# A minibinder against a flagellar rod protein, edit by edit

A lone tyrosine stood out on this largely helical site, amid leucines, isoleucines and scattered charges. The target was the flagellar basal body rod protein N-terminal domain-containing protein from Alphaproteobacteria, and the binder had 86 residues.

Target sequence: MLDNLNILNLASAMARHAAARHQVISENIANADTSNYRAKDLEPFSEAYTRMAKQFNQTGDRSPFSGSEPPWRVNLIETPGMESPNGNNVSLEDQMMRSIETQGDHETATLIYKKSIDILRLAVRGRA

Starting binder: MSEEEKELFEKLKELAIILVKALKRFNVGPEIDEEELAEMIDRAKTVEQLMEILAAINEAFINADNPEEAMEVLKSKLQGFEEEEE

The predicted pose of the binder on its target:
């Protein structure tokens, strides 16, 4: 029953998305003074997951990852009122808020993954 | 209920509640009232009911073509548990 559910794949994808997003945010922060630098972020998880879930349903096996990473799309972001004369649009306050969100996302994904594994271990333990 | 079944029941309920909160947090599927769904899940009384809830949640986020219909199925299952309590 539980092994027919995509919960582990969902949690893994959520964790990988959050980790990748955190790296993009860290790069924005490191370039807060870089001329002509434009802040970036990953596409929303829901959009990427819908694309991956569609591929999974077509194959009927497991998440399509090609033994590597799902293709997270990176978008330029808007930071109204934060554009400097040198063309940089990084807002440290906005990036710190996004970093906090991403850390929470990763913690949520990790918790789902751990609890799912605990349930699977419990089910195996009850078998002779 | 055996101690092993009680432990499984408690862990499945925790997972279902956390999963509903995660769906809201990650914007997967239609907009939901996570507290309402969590309260409905908390009313489940058997491992089978919780497995049905998890299967319905899985269908809701996989069925990208009609997520609102999938969410209505989930709510119907949760409300149906109240009627089956007789």
């Amino acid at each position: 029953m539980l092994d027919n559910l995509n919960i582990l794949n969902l949690a893994s994808a959520m964790a990988r998305h959050a980790a990748a997003r955190h790296q993009v945010i860290s790069e924005n922060i490191a370039n807060a003074d870089t001329s002509n630098y434009r802040a970036k972020d990953l596409e929303p998880f829901s959009e990427a997951y819908t694309r991956m879930a569609k591929q999974f349903n077509q194959t009927g096996d497991r998440s399509p990852f090609s033994g590597s990473e799902p293709p997270w799309r990176v978008n330029l972001i808007e930071t109204p009122g934060m554009e400097s004369p040198n063309g940089n649009n990084v807002s440290l306050e906005d990036q710190m808020m996004r970093s906090i969100e991403t850390q929470g996302d990763h913690e949520t994904a990790t918790l789902i993954y751990k609890k799912s594994i605990d349930i699977l271990r419990l089910a195996v333990r009850g078998r002779a | 209920m055996s101690e092993e079944e009680k432990e499984l029941f408690e862990k499945l309920k925790e997972l279902a509640i956390i999963l509903v909160k995660a769906l809201k947090r990650f914007n997967v599927g239609p907009e939901i009232d996570e507290e309402e769904l969590a309260e409905m899940i908390d009313r489940a009384k058997t491992v089978e009911q919780l497995m049905e809830i998890l299967a319905a949640i899985n269908e809701a986020f996989i069925n990208a073509d009609n997520p609102e219909e999938a969410m209505e199925v989930l709510k119907s299952k949760l409300q149906g548990f109240e009627e089956e309590e007789e």

All structures and changes in binding were computed, and none was measured. Edits always refer to the binder, and each variant was made from and compared with the parent, meaning the best design at that point.

## The start of helix 1 and its contacts

In simulations of the complex, E4K+E7R+K11H+N58Q was predicted to bind about as favorably as the parent, which was kept. Binder R7 lacked E7's salt bridge to target R125, while H11 added target L122 to its contact with I119. On helix 3, Q58 traded a hydrogen bond to the backbone of target N6 for one to N4. Gains and losses may have canceled.

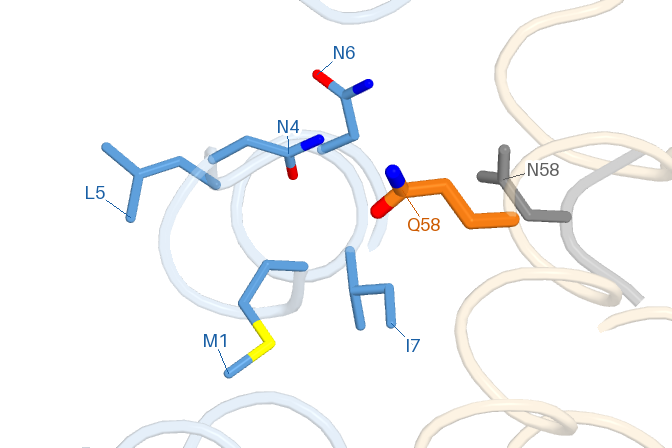
N58Q near target N4, L5 and N6, with the old side chain in gray, the new one in orange and target residues in blue. Throughout, dashed lines are the polar contacts of just the one model drawn; some don't hold up in repeat predictions, and the text doesn't count them.

With E4I, binding was expected to stay level, and the edit was not retained. E4 had no steady partner, whereas isoleucine lay against target L122 and G126. Extra nonpolar contact at this edge apparently counted for little.

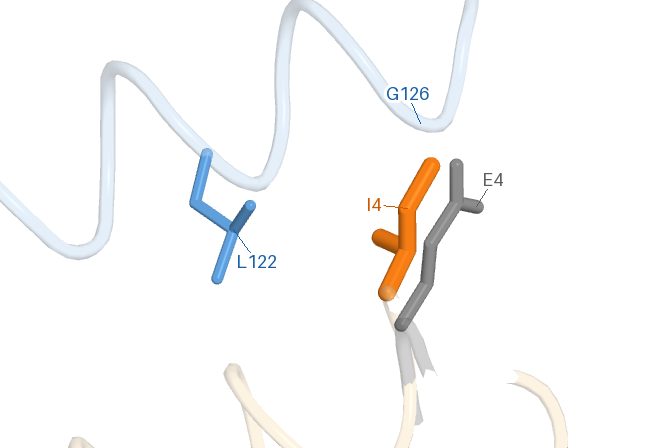
E4I beside target L122 and G126.

## The patch around target M14, Y49 and D105

L8I+F26Y+D33E+N58H was predicted to reinforce the interaction and became the parent. Binder H58 rested against target N6, L10 and Y49 and hydrogen-bonded to Y49, a combination suited to a polar ring. Y26 kept the old phenylalanine's contacts with target M14, F45 and D105, though not T108. I8 still met target L122, and E33 had no steady partner.

The pose also shifted, bringing binder F61 against target M14 and its backbone into a hydrogen bond with T50. No single edit could be credited.

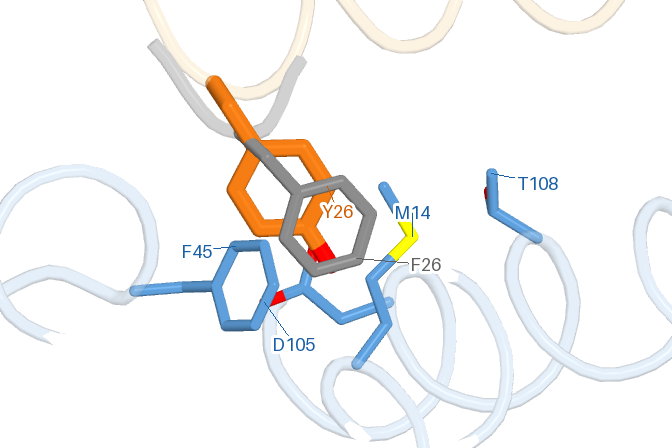
F26Y with target M14, F45, D105 and T108.

The R25N+H58N variant was modeled as binding far less favorably and was dropped. Binder R25 had formed a salt bridge with target D105, lain against G104 and hydrogen-bonded to the backbone of E101. The short, neutral asparagine held none of these contacts. N58 only grazed target N6 and Y49, so either edit could have contributed.

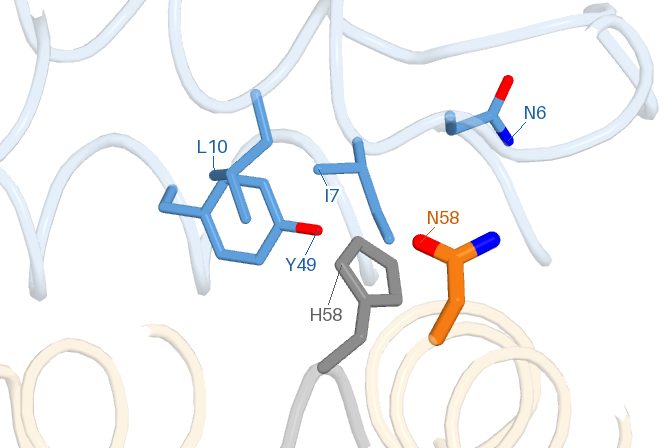
H58N near target N6, L10 and Y49.

Expected binding fell steeply with F61R, which was rejected. The phenylalanine had nestled among target L10, M14, F45 and Y49, and the variant gave no reliable pose. This nonpolar cluster probably had little tolerance for a polar group, let alone a charge.

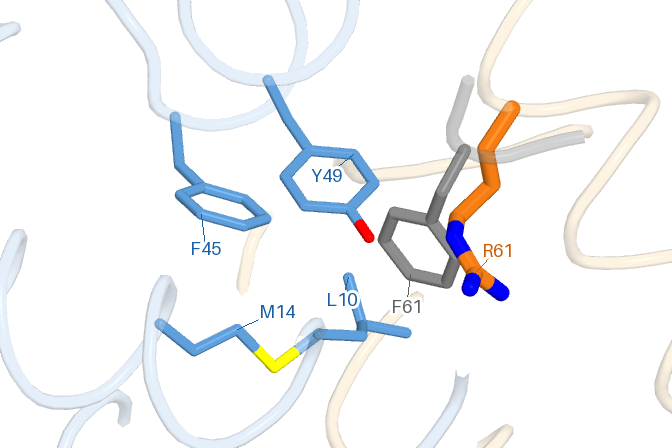
F61R laid onto the parent's pose, among target L10, M14, F45 and Y49.

R25K+A64K severely undermined the predicted interaction, so the parent stayed. Binder K25 preserved the salt bridge to target D105 but lost E101 and G104. Binder K64 touched target T50 but gave up alanine's backbone hydrogen bond there and its contact with S46. Arginine's broad guanidinium group may have offered more than charge, although the second edit clouded that inference.

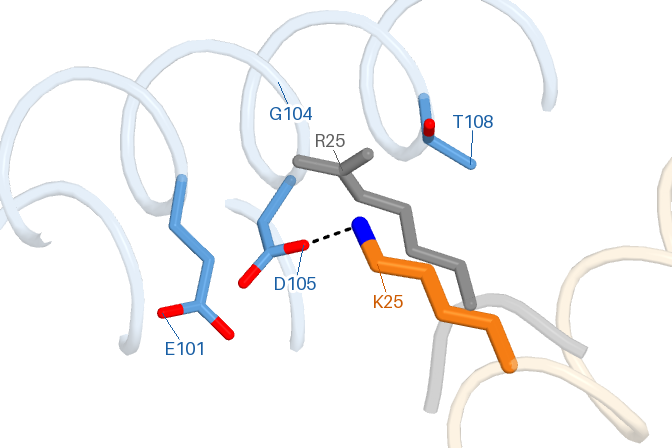
R25K with target E101, G104, D105 and T108.

Simulations predicted that A22F+I62Y would bind much less favorably, with no dependable pose, and it was set aside. Binder A22 had sat just within reach of target M14, T108 and I112, while I62 had leaned on Y49 and A53. Either new ring might have crowded the interface.

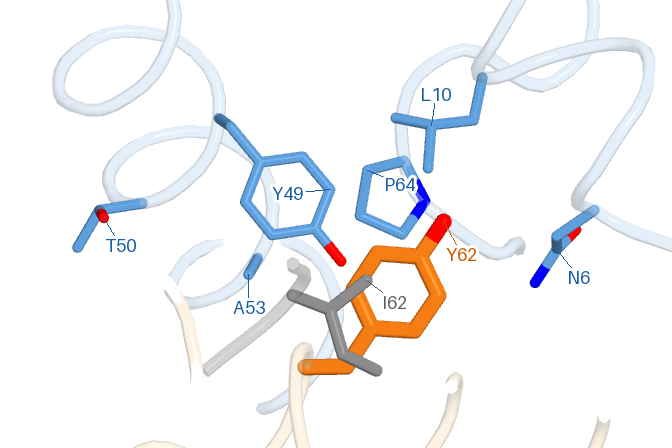
I62Y near target Y49, T50 and A53.

## Along the faces of helices 1 and 3

With E7A alone, binding was expected to drop sharply, and the edit was discarded. In this parent, E7 simply lay against target L122, yet alanine left the pose uncertain. That modest contact did not explain so large an effect, especially as arginine had been tolerated in an earlier combination.

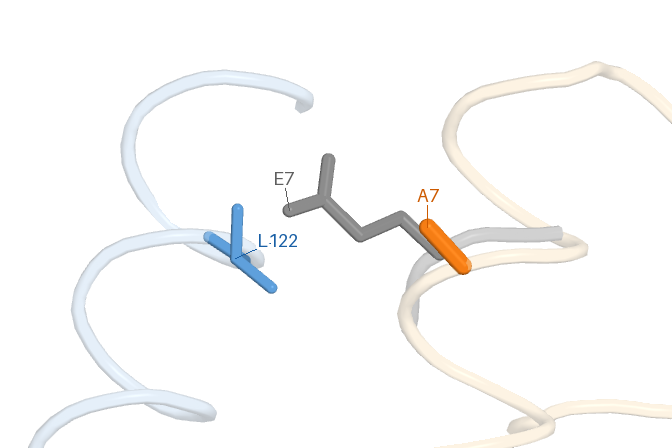
E7A beside target L122.

E14I+L15G+A22G+A55I badly weakened the modeled interaction and was not kept. No trustworthy pose emerged. The edits removed binder E14's salt bridge to target K115 and the L15 side chain that had covered target I112 and I119, and added bulk near target D3. The glycines could also have loosened helix 1, so the cause remained unresolved.

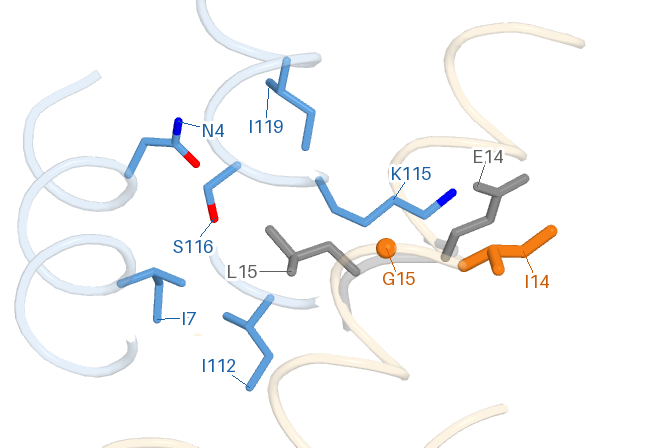
L15G and E14I laid onto the parent's pose, near target I112, K115, S116 and I119.

The F61Y variant was computed to bind far less favorably and was also rejected. It added just a hydroxyl to the ring that had contacted target L10, M14, F45 and Y49, but the pose became unreliable. Together with F61R, this suggested a snug pocket with no place for a polar tip.

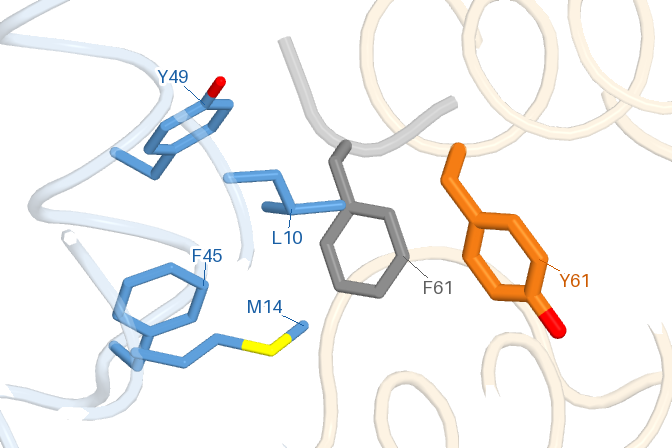
F61Y laid onto the parent's pose, among target L10, M14, F45 and Y49.

With Y26T, expected binding decreased, so tyrosine stayed. The ring had spanned target M14, F45 and D105, whereas threonine merely brushed S46. Binder R25 also lost target E101 and G104, and F61 lost M14, suggesting that the ring helped seat the surrounding contacts.

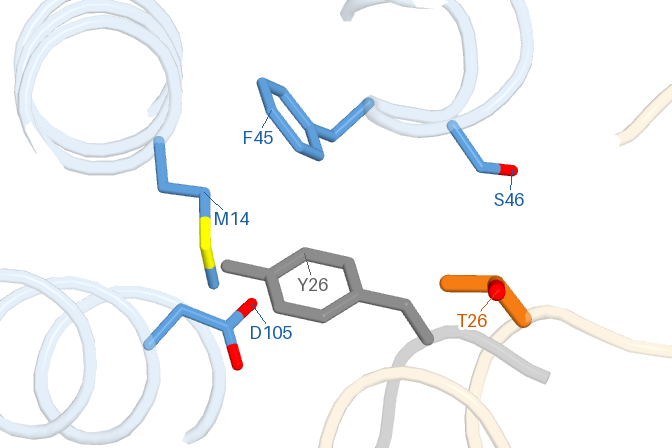
Y26T with target M14, F45, S46 and D105.

E7A+A55P was predicted to undermine the interaction heavily and was dropped. Binder E7 had touched target L122 and A55 had skimmed D3, but the variant could not be placed with confidence. Proline may have disturbed helix 3, although E7A alone had already produced a large loss.

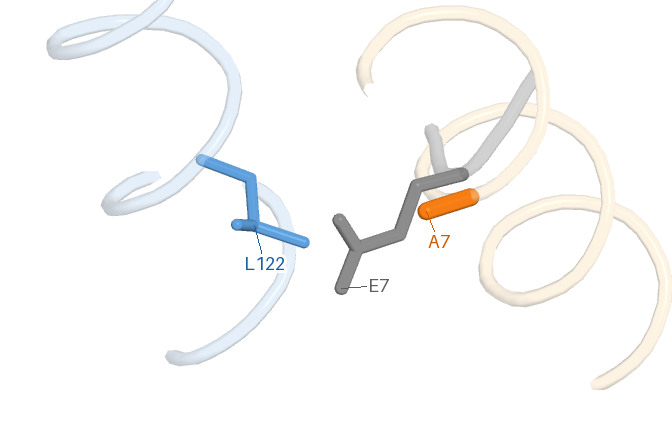
E7A, from the variant also carrying A55P, beside target L122.

I8W was computed to bind much less favorably and was not retained. Leucine and isoleucine had each fitted against target L122, while tryptophan yielded no convincing pose. Its indole was probably too bulky for the space.

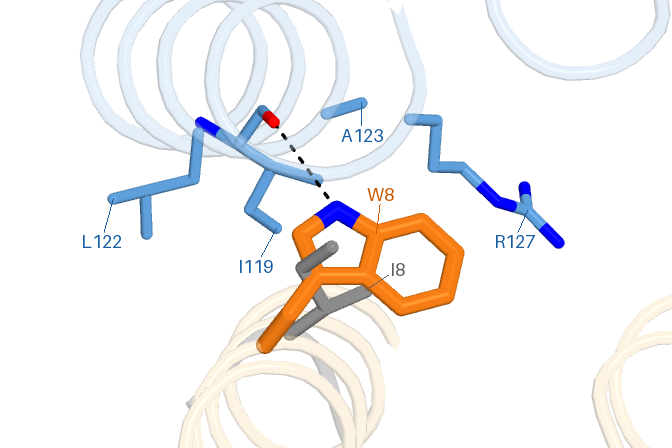
I8W near target I119, L122 and A123.

Binding was expected to fall markedly with E4P+E7W+R25Q+Y26H, leaving the parent in place. The edits altered both ends of helix 1, which had met target L122 at one end and M14, F45 and D105 at the other. Losing R25's charge was one plausible cause, but with no reliable pose the effects could not be separated.

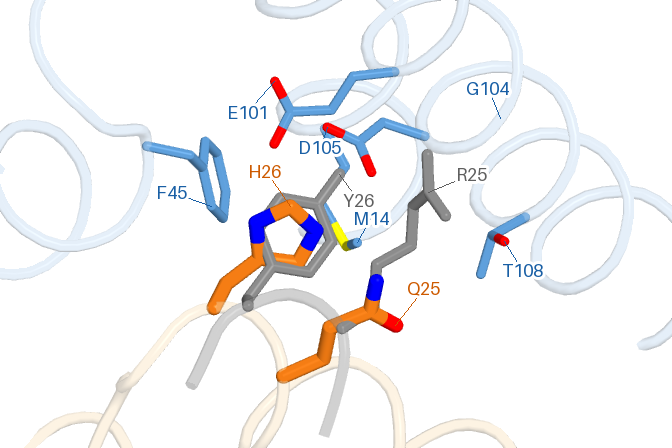
Y26H and R25Q near target M14, F45, E101 and D105.

## The rim and the outer surface

I62A strengthened the modeled interaction and was carried forward as the new parent. Isoleucine had pressed against target Y49 and A53, while alanine only lightly touched those residues and T50. The smaller side chain may have let helix 3 settle more comfortably, though the contacts did not establish this.

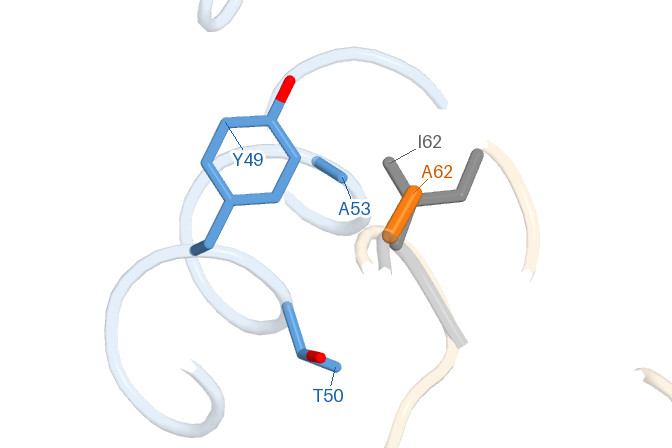
I62A beside target Y49, T50 and A53.

The I32E+K75R variant was predicted to bind more favorably and became the parent in turn. Neither position, on binder helices 2 and 4, had steady target contact before or after. An effect on the binder's own fold or surface charge was possible, but the interface offered no explanation.

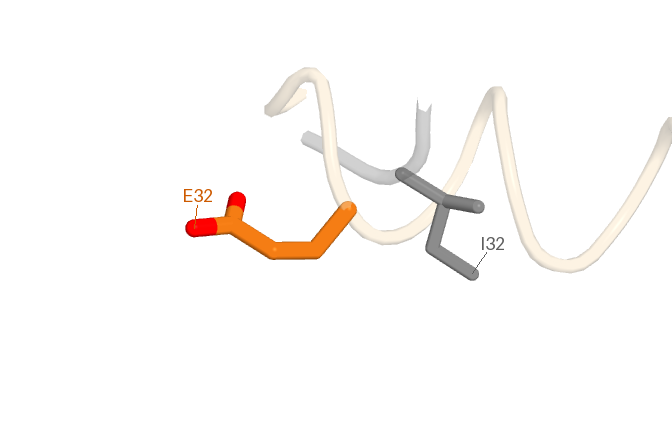
I32E, with no target residue close enough to be drawn.

With K11E+A38K, binding was expected to hold level, and the parent was kept. Binder E11 retained target I119 and L122 and gained a salt bridge to K115, while binder I18 lost its contact with K115. K38 had no steady partner. The new charge pair came with no clear net benefit.

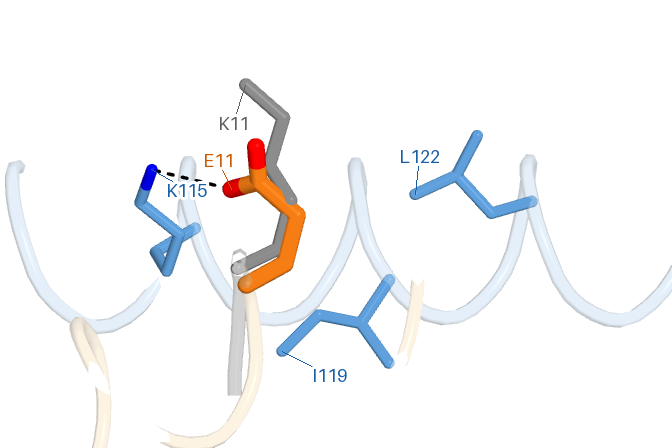
K11E with target K115, I119 and L122.

## What the target wanted from a binder

The best design carried L8I+F26Y+I32E+D33E+N58H+I62A+K75R. It was predicted to bind far more favorably than the start, with a confidently modeled interface.

Final binder: MSEEEKEIFEKLKELAIILVKALKRYNVGPEEEEEELAEMIDRAKTVEQLMEILAAIHEAFANADNPEEAMEVLRSKLQGFEEEEE

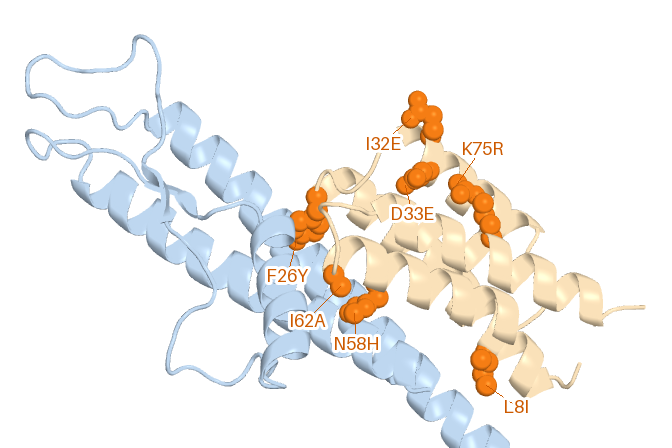
The final complex, with the target in pale blue, the binder in pale orange and side chains that differ from the start as orange spheres.

The predictions favored phenylalanine at binder position 61, in the pocket of target L10, M14, F45 and Y49, and a large aromatic ring at 26 against target M14 and F45. The best design paired these with histidine at 58, hydrogen-bonded to target Y49, and arginine at 25, engaging target D105 and E101, though neither was tested in isolation. Alanine was preferred over isoleucine at 62.

Along helix 1, the favored designs laid aliphatic I8, L12, L15, I18 and L19 against a target strip of I7, L111, I112, I119 and L122. Binder E7 and E14 flanked it, pairing with target R125 and K115 in the final model.

The predictions argued most directly against a polar or charged tip at 61, tryptophan at 8, alanine at 7 and a small side chain at 26. Glycine or proline within the helices and added bulk at 22 were also suspect, but were only tried alongside other edits. Extra contacts at the edge did not by themselves improve predicted binding.